Q: The target is bacterial ferrous iron transport protein A: MDSILPTTGTTARVKGYARGDRAGRERLLTMGLTPGTELTVTRVAPMGDPIEIHVRGFALSLRKDEFALLTLEAADQ

The starting binder is an antibody Fv: VH: QVQLVQSGAEVKKPGSSVKVSCKASGGTFSKLAIHWVRQAPGQGLEWIGRIILIIDTINYNQKFKGRATITADKSTSTAYMELSSLRSEDTAVYYCARMINFLLSPRNYWGQGTLVTVSS VL: QIQLTQSPSSLSASVGDRVTITCSASSSVLYVYWYQQKPGKAPKAWIYYTSNLASGVPSRFSGSGSGTDYTLTISSLQPEDFATYYCQQDAGESVTFGGGTKVEIK

This is the structural model for those sequences.
Amino acid sequence: MDSILPTTGTTARVKGYARGDRAGRERLLTMGLTPGTELTVTRVAPMGDPIEIHVRGFALSLRKDEFALLTLEAADQ
Amino acid sequence: QVQLVQSGAEVKKPGSSVKVSCKASGGTFSKLAIHWVRQAPGQGLEWIGRIILIIDTINYNQKFKGRATITADKSTSTAYMELSSLRSEDTAVYYCARMINFLLSPRNYWGQGTLVTVSS
Amino acid sequence: QIQLTQSPSSLSASVGDRVTITCSASSSVLYVYWYQQKPGKAPKAWIYYTSNLASGVPSRFSGSGSGTDYTLTISSLQPEDFATYYCQQDAGESVTFGGGTKVEIK
């Protein structure tokens, strides 16, 4: 799947970041979305924006273009 | 892989309650999202509600709000759905199912179903 | 709450036929899921995220669509495909299923 929106209830682990948006990557790092971090998608708004996630005990709200920078693997196998 | 195994069939009288269990084996229960769905004889699928276990967030179909209670026991890796004030139209097969993770090709995501029969 | 309307509610077809089932949402959704159910059995995830085949699903199945209109297509119907198919969406805080489409042998 290319540029995709997540499904609610997905638990995933950050593998890294898509190339081409260094500023976006730095914002994600500042939010604590670092490689190895687990997140759970708790809500996706009807337009695909915002995407609400749970990470390390707190909620974050991401724009779909911010979420799309994450490369992910499933963590609820 | 996570597999879901449900409790056995039940026969109930009108006005009583039933509590159906759904035990997860394999994988990590606390990272799952699970929904409950029922199917009356000869009818389609009807969503009851869901739980996102990481945050214990529960959402109910409005039709069942006030009668359905979804809970989980993380120490036994078991989700529960309780339906109160039973009526004959509540006769159905009740399923638990994991919500789909978009990063995985889903396989064996549904429990086997629990027949609940409500008769006087 | 978003309603999903499946068409047709049932159909009869011969082995080898091309079959198309539709799922129409009352307002835009991001994607749908499809389930196959045989009598006496639990539903099986069949197509997820609109177009991705679940593990073990034959390539004669396909899914497509966007917005309010989605389809499941069987390019050449086989005897094992006689079942009821349901679409589902999960946008926002609730989940809805379509009413189902029963595919029967002619």
């Amino acid at each position: 799947m290319d540029s995709i929106l997540p499904t609610t209830g997905t638990t995933a682990r950050v593998k890294g970041y898509a190339r081409g948006d260094r500023a976006g990557r730095e914002r994600l790092l500042t939010m604590g979305l670092t490689p190895g971090t687990e997140l759970t998608v708790t809500r996706v708004a009807p337009m695909g924006d915002p995407i609400e996630i749970h990470v390390r005990g707190f909620a974050l709200s991401l724009r779909k273009d911010e979420f799309a920078l994450l490369t992910l693997e499933a963590a609820d196998q | 892989q996570v597999q879901l195994v449900q409790s056995g069939a039940e026969v109930k009288k009108p006005g009583s309650s039933v509590k159906v269990s759904c035990k997860a084996s394999g994988g990590t229960f606390s990272k799952l999202a699970i929904h409950w769905v029922r199917q009356a004889p000869g009818q389609g699928l009807e969503w009851i509600g869901r739980i996102i276990l990481i945050i214990d967030t529960i959402n109910y179909n409005q039709k069942f709000k006030g009668r359905a209670t979804i809970t989980a026991d993380k120490s036994t890796s078991t989700a529960y759905m309780e339906l109160s004030s039973l009526r004959s139209e509540d006769t159905a097969v009740y399923y638990c199912a994991r919500m789909i993770n978009f990063l995985l090709s889903p396989r064996n995501y549904w429990g086997q179903g629990t027949l609940v029969t409500v008769s006087s | 709450q978003i309603q999903l309307t499946q068409s047709p509610s049932s159909l009869s077809a011969s082995v080898g036929d091309r079959v198309t089932i539709t799922c129409s949402a009352s307002s835009s959704v991001l994607y749908v899921y499809w389930y196959q159910q045989k009598p006496g059995k639990a539903p099986k995830a069949w197509i997820y995220y609109t177009s991705n085949l679940a593990s073990g699903v034959p390539s004669r199945f396909s899914g497509s669509g966007s917005g309010t209109d989605y389809t499941l297509t069987i390019s050449s119907l086989q005897p094992e495909d006689f079942a009821t198919y349901y679409c589902q969406q999960d946008a926002g805080e609730s989940v809805t299923f379509g009413g189902g489409t029963k595919v029967e042998i002619k």

Where does it sit?

A: Against the target's N-terminal stretch, the strands around E38 and H54, the P46 loop and the tail around D76. Every structure and binding verdict here comes from computation rather than experiment. H: and L: mark the binder's heavy and light chains, each numbered sequentially; target residues have no prefix.

Q: H:I54 rests against target H54. Should I expect I to T at position H:54 to leave binding intact, or change it?

A: Change it, for the better, by prediction. H:T54 touches T11 and hydrogen-bonds to T40, so a small hydroxyl side chain probably suits these threonines. This mutant becomes the working design.

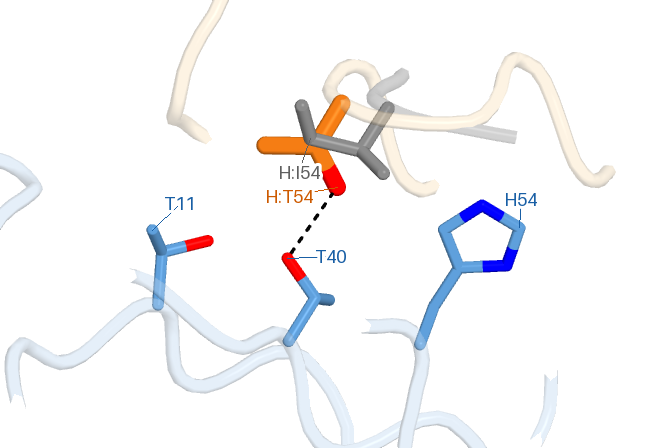
I to T at position H:54, with the old side chain gray, the new one orange, and target T11, T40 and H54 blue. Only one of the repeated predictions is pictured each time, with dashes for its possible hydrogen bonds; the text follows the consensus of the predictions, so the two can differ.

Q: H:L32 grazes D76, while H:F102 contacts I4, P6, T7, T10 and F67. Does a mutant with L to R at position H:32 and F to Y at position H:102 bind better or worse than the working design?

A: Worse; predicted binding drops. H:R32 meets D76, and H:Y102 touches only I4, L5 and P6. The hydroxyl may suit that largely nonpolar patch poorly, though either substitution could be responsible.

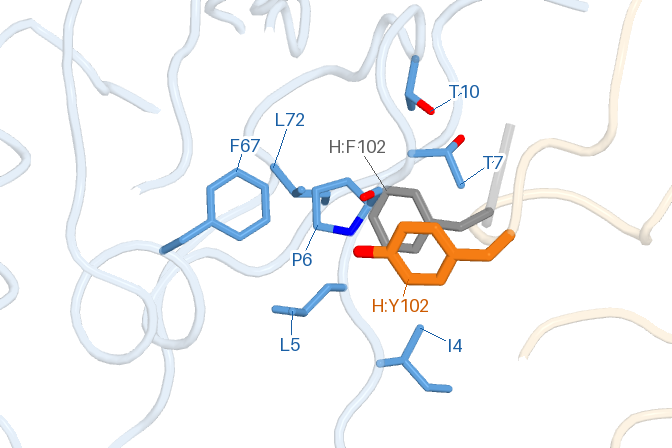
F to Y at position H:102, with target I4, P6, T10 and F67.

Q: H:K31 contacts T11 and D76 and salt-bridges E38; L:E93 salt-bridges R43. Could K to T at position H:31 with E to Y at position L:93 boost binding?

A: No, predicted binding falls sharply. H:T31 keeps only D76, while L:Y93 lies against R43 and hydrogen-bonds to E52. Losing the salt bridges is a plausible cause.

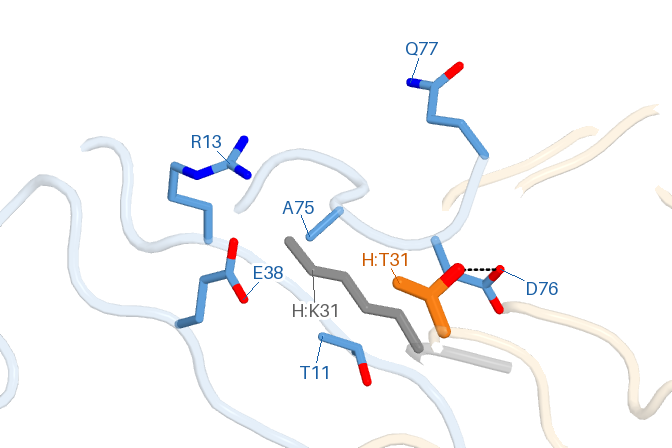
K to T at position H:31, with target T11, E38 and D76.

Q: H:K31 pairs with E38, and H:M99 touches T8. Is K to H at position H:31 with M to Y at position H:99 enhancing, neutral or detrimental for affinity?

A: Strongly detrimental, as modelled. H:Y99 still touches T8, and H:H31 hydrogen-bonds to E38. Mostly uncharged histidine may replace lysine poorly, but neither substitution is isolated.

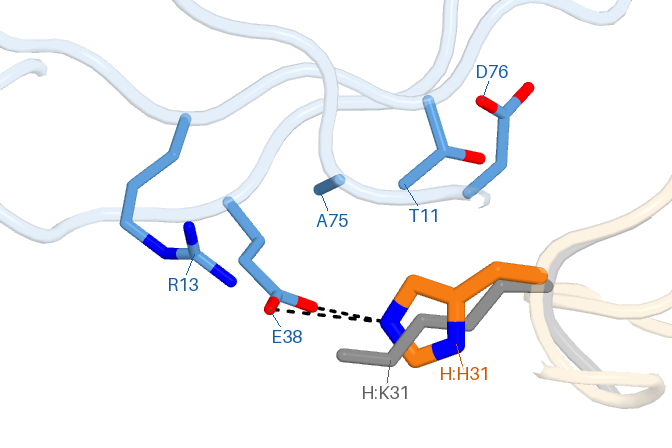
K to H at position H:31, with target T11, E38 and D76.

Q: H:G27 skims Q77, and L:D90 skims T8. Would G to S at position H:27 with D to L at position L:90 compromise the binder's hold?

A: Yes, the predicted hold weakens. Both new residues remain marginal contacts, while H:I100 and H:F102 lose backbone hydrogen bonds to T7, suggesting an indirect effect.

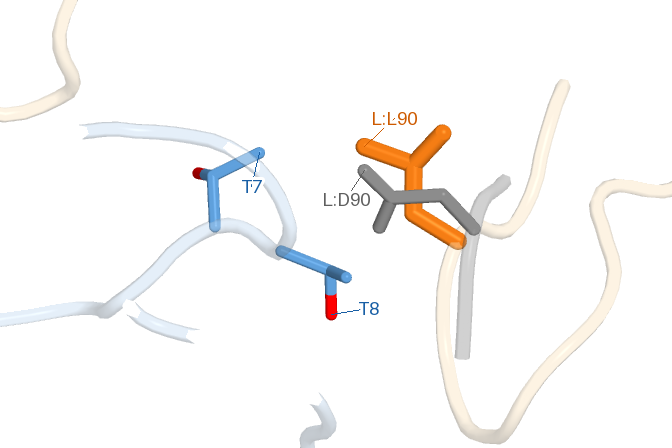
D to L at position L:90, with target T7 and T8.

Q: Returning to the lysine paired with E38, should K to N at position H:31 alone leave binding intact, or change it?

A: Change it, for the worse, by prediction. H:N31 keeps T11 and D76 and hydrogen-bonds to E38 and the A75 backbone. With so much preserved, the missing positive charge is the likely cost.

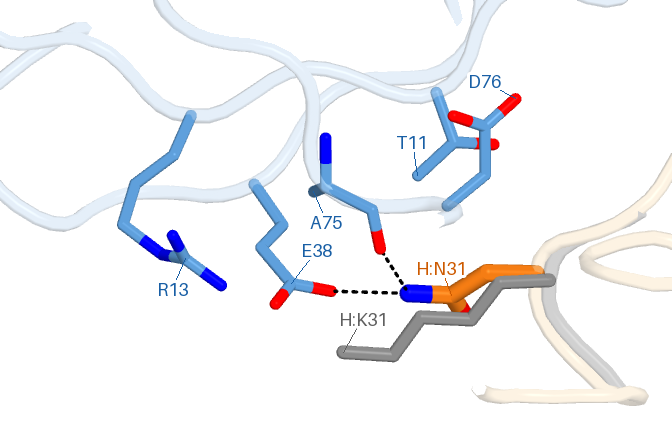
K to N at position H:31, with target T11, E38, A75 and D76.

Q: L:S28 just reaches P46. If I order S to F at position L:28, should I expect better or worse binding?

A: Worse; computed binding drops. L:F28 gains contact with M47 and nothing is lost elsewhere, so the contacts don't explain it.

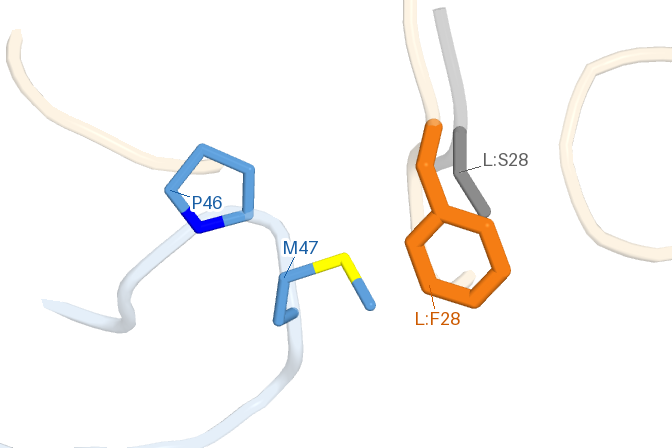
S to F at position L:28, with target P46 and M47.

Q: H:A33 sits against G9. Could A to N at position H:33 boost binding?

A: No, it is predicted to reduce it. H:N33 keeps G9 and hydrogen-bonds to the T8 backbone, but the binder's backbone bonds to T7 and T11 disappear. The larger side chain may displace its neighbours.

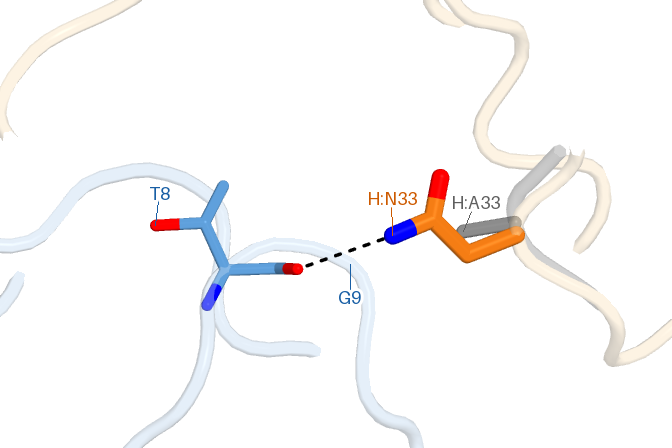
A to N at position H:33, with target T8 and G9.

Q: The H:I100 backbone hydrogen-bonds to T7. How would you classify I to H at position H:100?

A: Neutral for predicted affinity, so the working design stands. H:H100 only brushes T7 and T10; new light-chain contacts with P46 and M47 may compensate.

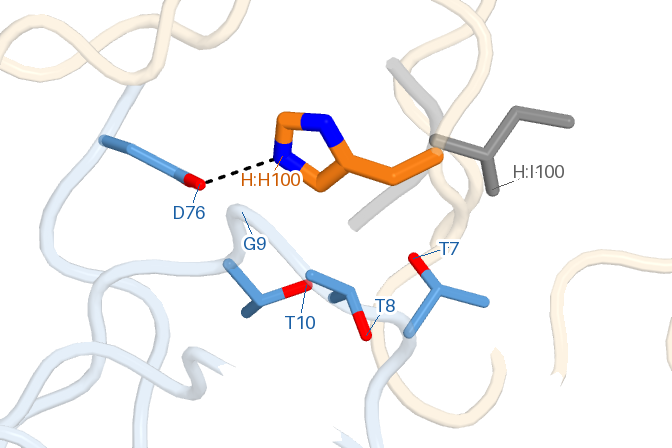
I to H at position H:100, with target T7, G9 and T10.

Q: H:L32 hardly reaches D76. Would L to R at position H:32 alone compromise the hold?

A: Yes, in the model. H:R32 forms no salt bridge with D76, and H:N101 loses its T10 contact and its bond to T11. Arginine seems to disturb the neighbouring loop while offering little itself.

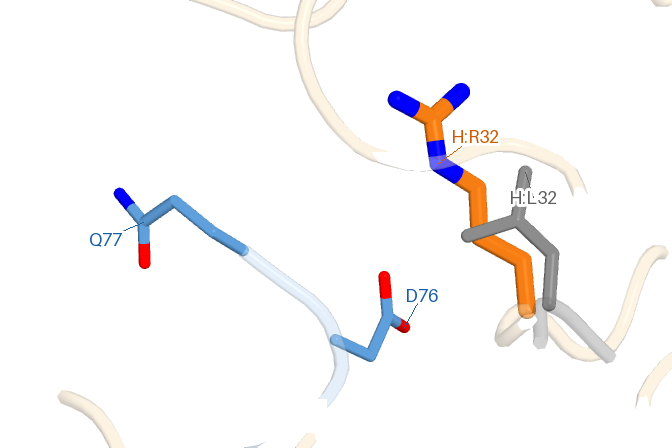
L to R at position H:32, with target D76 and Q77.

Q: H:N101 touches T10 and hydrogen-bonds to D76 and the T11 backbone. Should N to P at position H:101 leave binding intact, or change it?

A: Expect a change for the worse. H:P101 makes no lasting target contact. Proline cannot donate hydrogen bonds and restricts the backbone, either of which could matter.

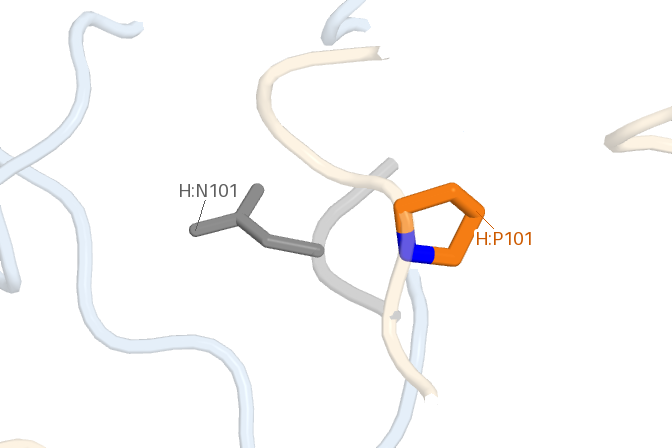
N to P at position H:101, with the old binder laid onto the new pose and no target residue close enough to draw.

Q: Take that same asparagine, bonded to T11 and D76. Does the mutant with N to Y at position H:101 bind the target better or worse than the working design?

A: Better; predicted binding improves, and the working design takes it. H:Y101 lies against T7 and bonds to it through its backbone, while H:I100 gains G9 and T10. The loop apparently settles into a different fit.

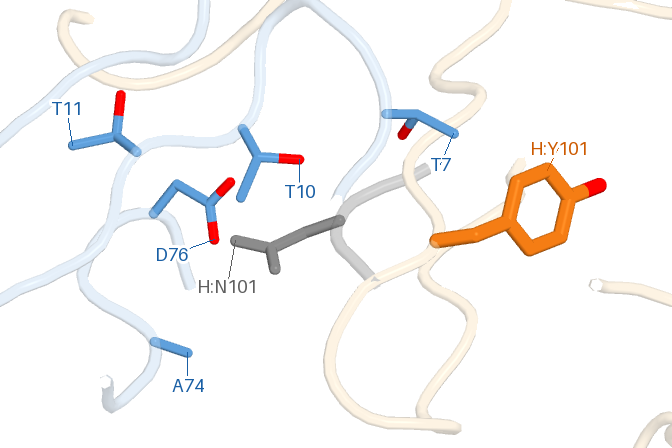
N to Y at position H:101, with target T7, T10, T11 and D76.

Q: H:R50 now contacts T8, and H:M99 grazes T7. Could R to H at position H:50 with M to T at position H:99 boost binding?

A: No, modelled binding is far weaker. H:H50 and H:T99 only skim T8 and T7, respectively, and H:I100 loses G9 and T10. Together, the shorter side chains may leave the loop less supported.

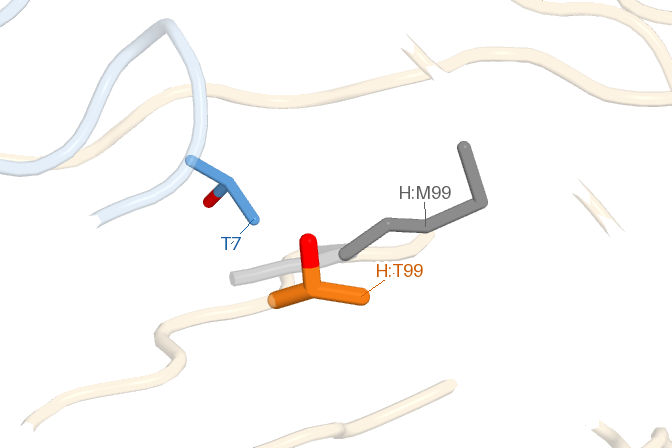
M to T at position H:99, with target T7.

Q: L:Y49 touches I4 and L5 and hydrogen-bonds to the latter's backbone. Is Y to H at position L:49 enhancing, neutral or detrimental?

A: Neutral, by prediction, leaving the working design unchanged. L:H49 retains I4 and the hydrogen bond, so a smaller polar ring seems sufficient.

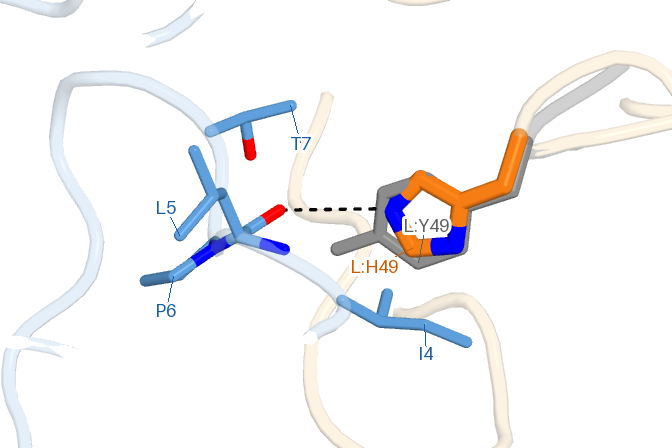
Y to H at position L:49, with target I4, L5, P6 and T7.

Q: H:K31 salt-bridges E38, and H:R107 salt-bridges D76. Would K to F at position H:31 with R to K at position H:107 compromise the hold?

A: Yes, the predicted loss is large. H:F31 rests on A75 and D76, and H:K107 hydrogen-bonds to Q77. Both salt bridges vanish, which probably explains it, though their shares are unknown.

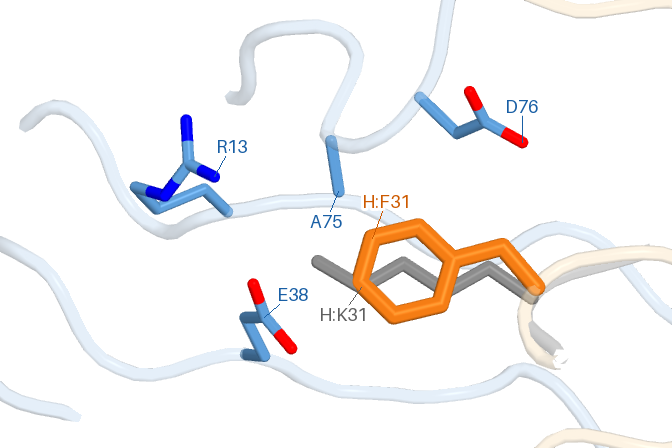
K to F at position H:31, with target E38, A75 and D76.

Q: H:S105 has no stable target contact, while L:Y49 meets I4 and L5. Should S to G at position H:105 with Y to H at position L:49 leave binding intact, or change it?

A: Change it, for the better, as computed, and both enter the working design. H:G105 still lacks a stable contact and L:H49 only grazes I4 and L5, so contacts don't explain the gain. Since histidine alone is neutral, glycine probably helps, by itself or in combination, perhaps by letting the loop turn more easily.

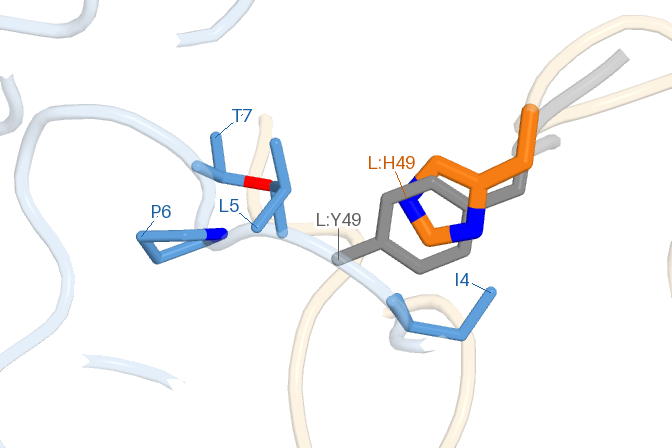
Y to H at position L:49 in the double mutant, with target I4, L5, P6 and T7.

Q: H:I100 touches T7 and G9; H:F102 nestles among I4, L5, P6, T10, F67 and L72. Does a mutant with I to H at position H:100 and F to L at position H:102 bind the target better or worse than the working design?

A: Far worse, by prediction. H:H100 touches T10 and hydrogen-bonds to D76, while H:L102 reaches only T10 and A74. Vacating the hydrophobic patch is a plausible cause, but histidine's neutral result comes from an earlier working design, so it may contribute too.

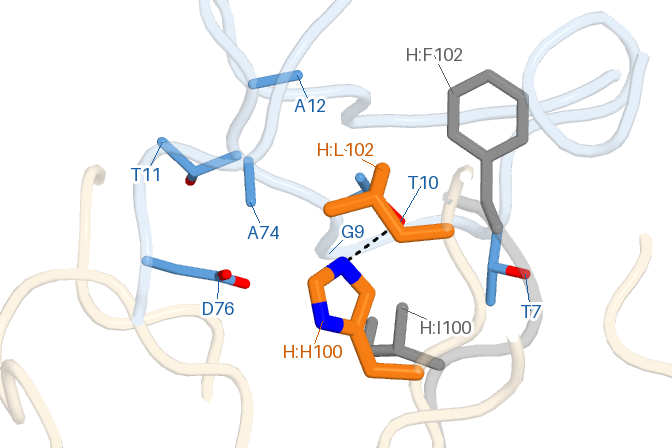
I to H at position H:100 and F to L at position H:102, with target T7, T10, A74 and D76.

Q: Which design is best overall?

A: The one carrying H:T54, H:Y101, H:G105 and L:H49. It is predicted to bind far better than the start, with a confidently modelled interface: VH: QVQLVQSGAEVKKPGSSVKVSCKASGGTFSKLAIHWVRQAPGQGLEWIGRIILTIDTINYNQKFKGRATITADKSTSTAYMELSSLRSEDTAVYYCARMIYFLLGPRNYWGQGTLVTVSS VL: QIQLTQSPSSLSASVGDRVTITCSASSSVLYVYWYQQKPGKAPKAWIYHTSNLASGVPSRFSGSGSGTDYTLTISSLQPEDFATYYCQQDAGESVTFGGGTKVEIK

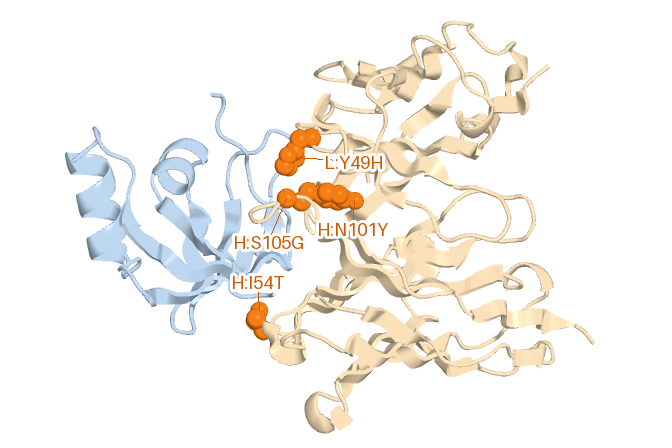
The whole final complex, with the target pale blue, the binder pale orange and side chains that differ from the start as orange spheres.

Q: What does this target want from a binder?

A: The predictions favor positive charges placed to pair with its acids: H:K31 with E38, and H:R98 and H:R107 with D76. Every mutant replacing H:K31 fares worse. They also favor hydrophobic contact, with H:F102 among I4, P6, F67 and L72, H:L103 and H:L104 beside A74, and L:L30 against M47, although those leucines are never varied.

Along the threonine-rich surface, they prefer a small hydrogen-bonding threonine at H:54, compact alanine at H:33 and tyrosine at H:101, with flexible glycine at H:105 alongside histidine at L:49. They disfavor proline at H:101, arginine at H:32, asparagine at H:33, phenylalanine at L:28, and shortening H:R50 and H:M99 together. An added contact alone does not ensure better predicted binding.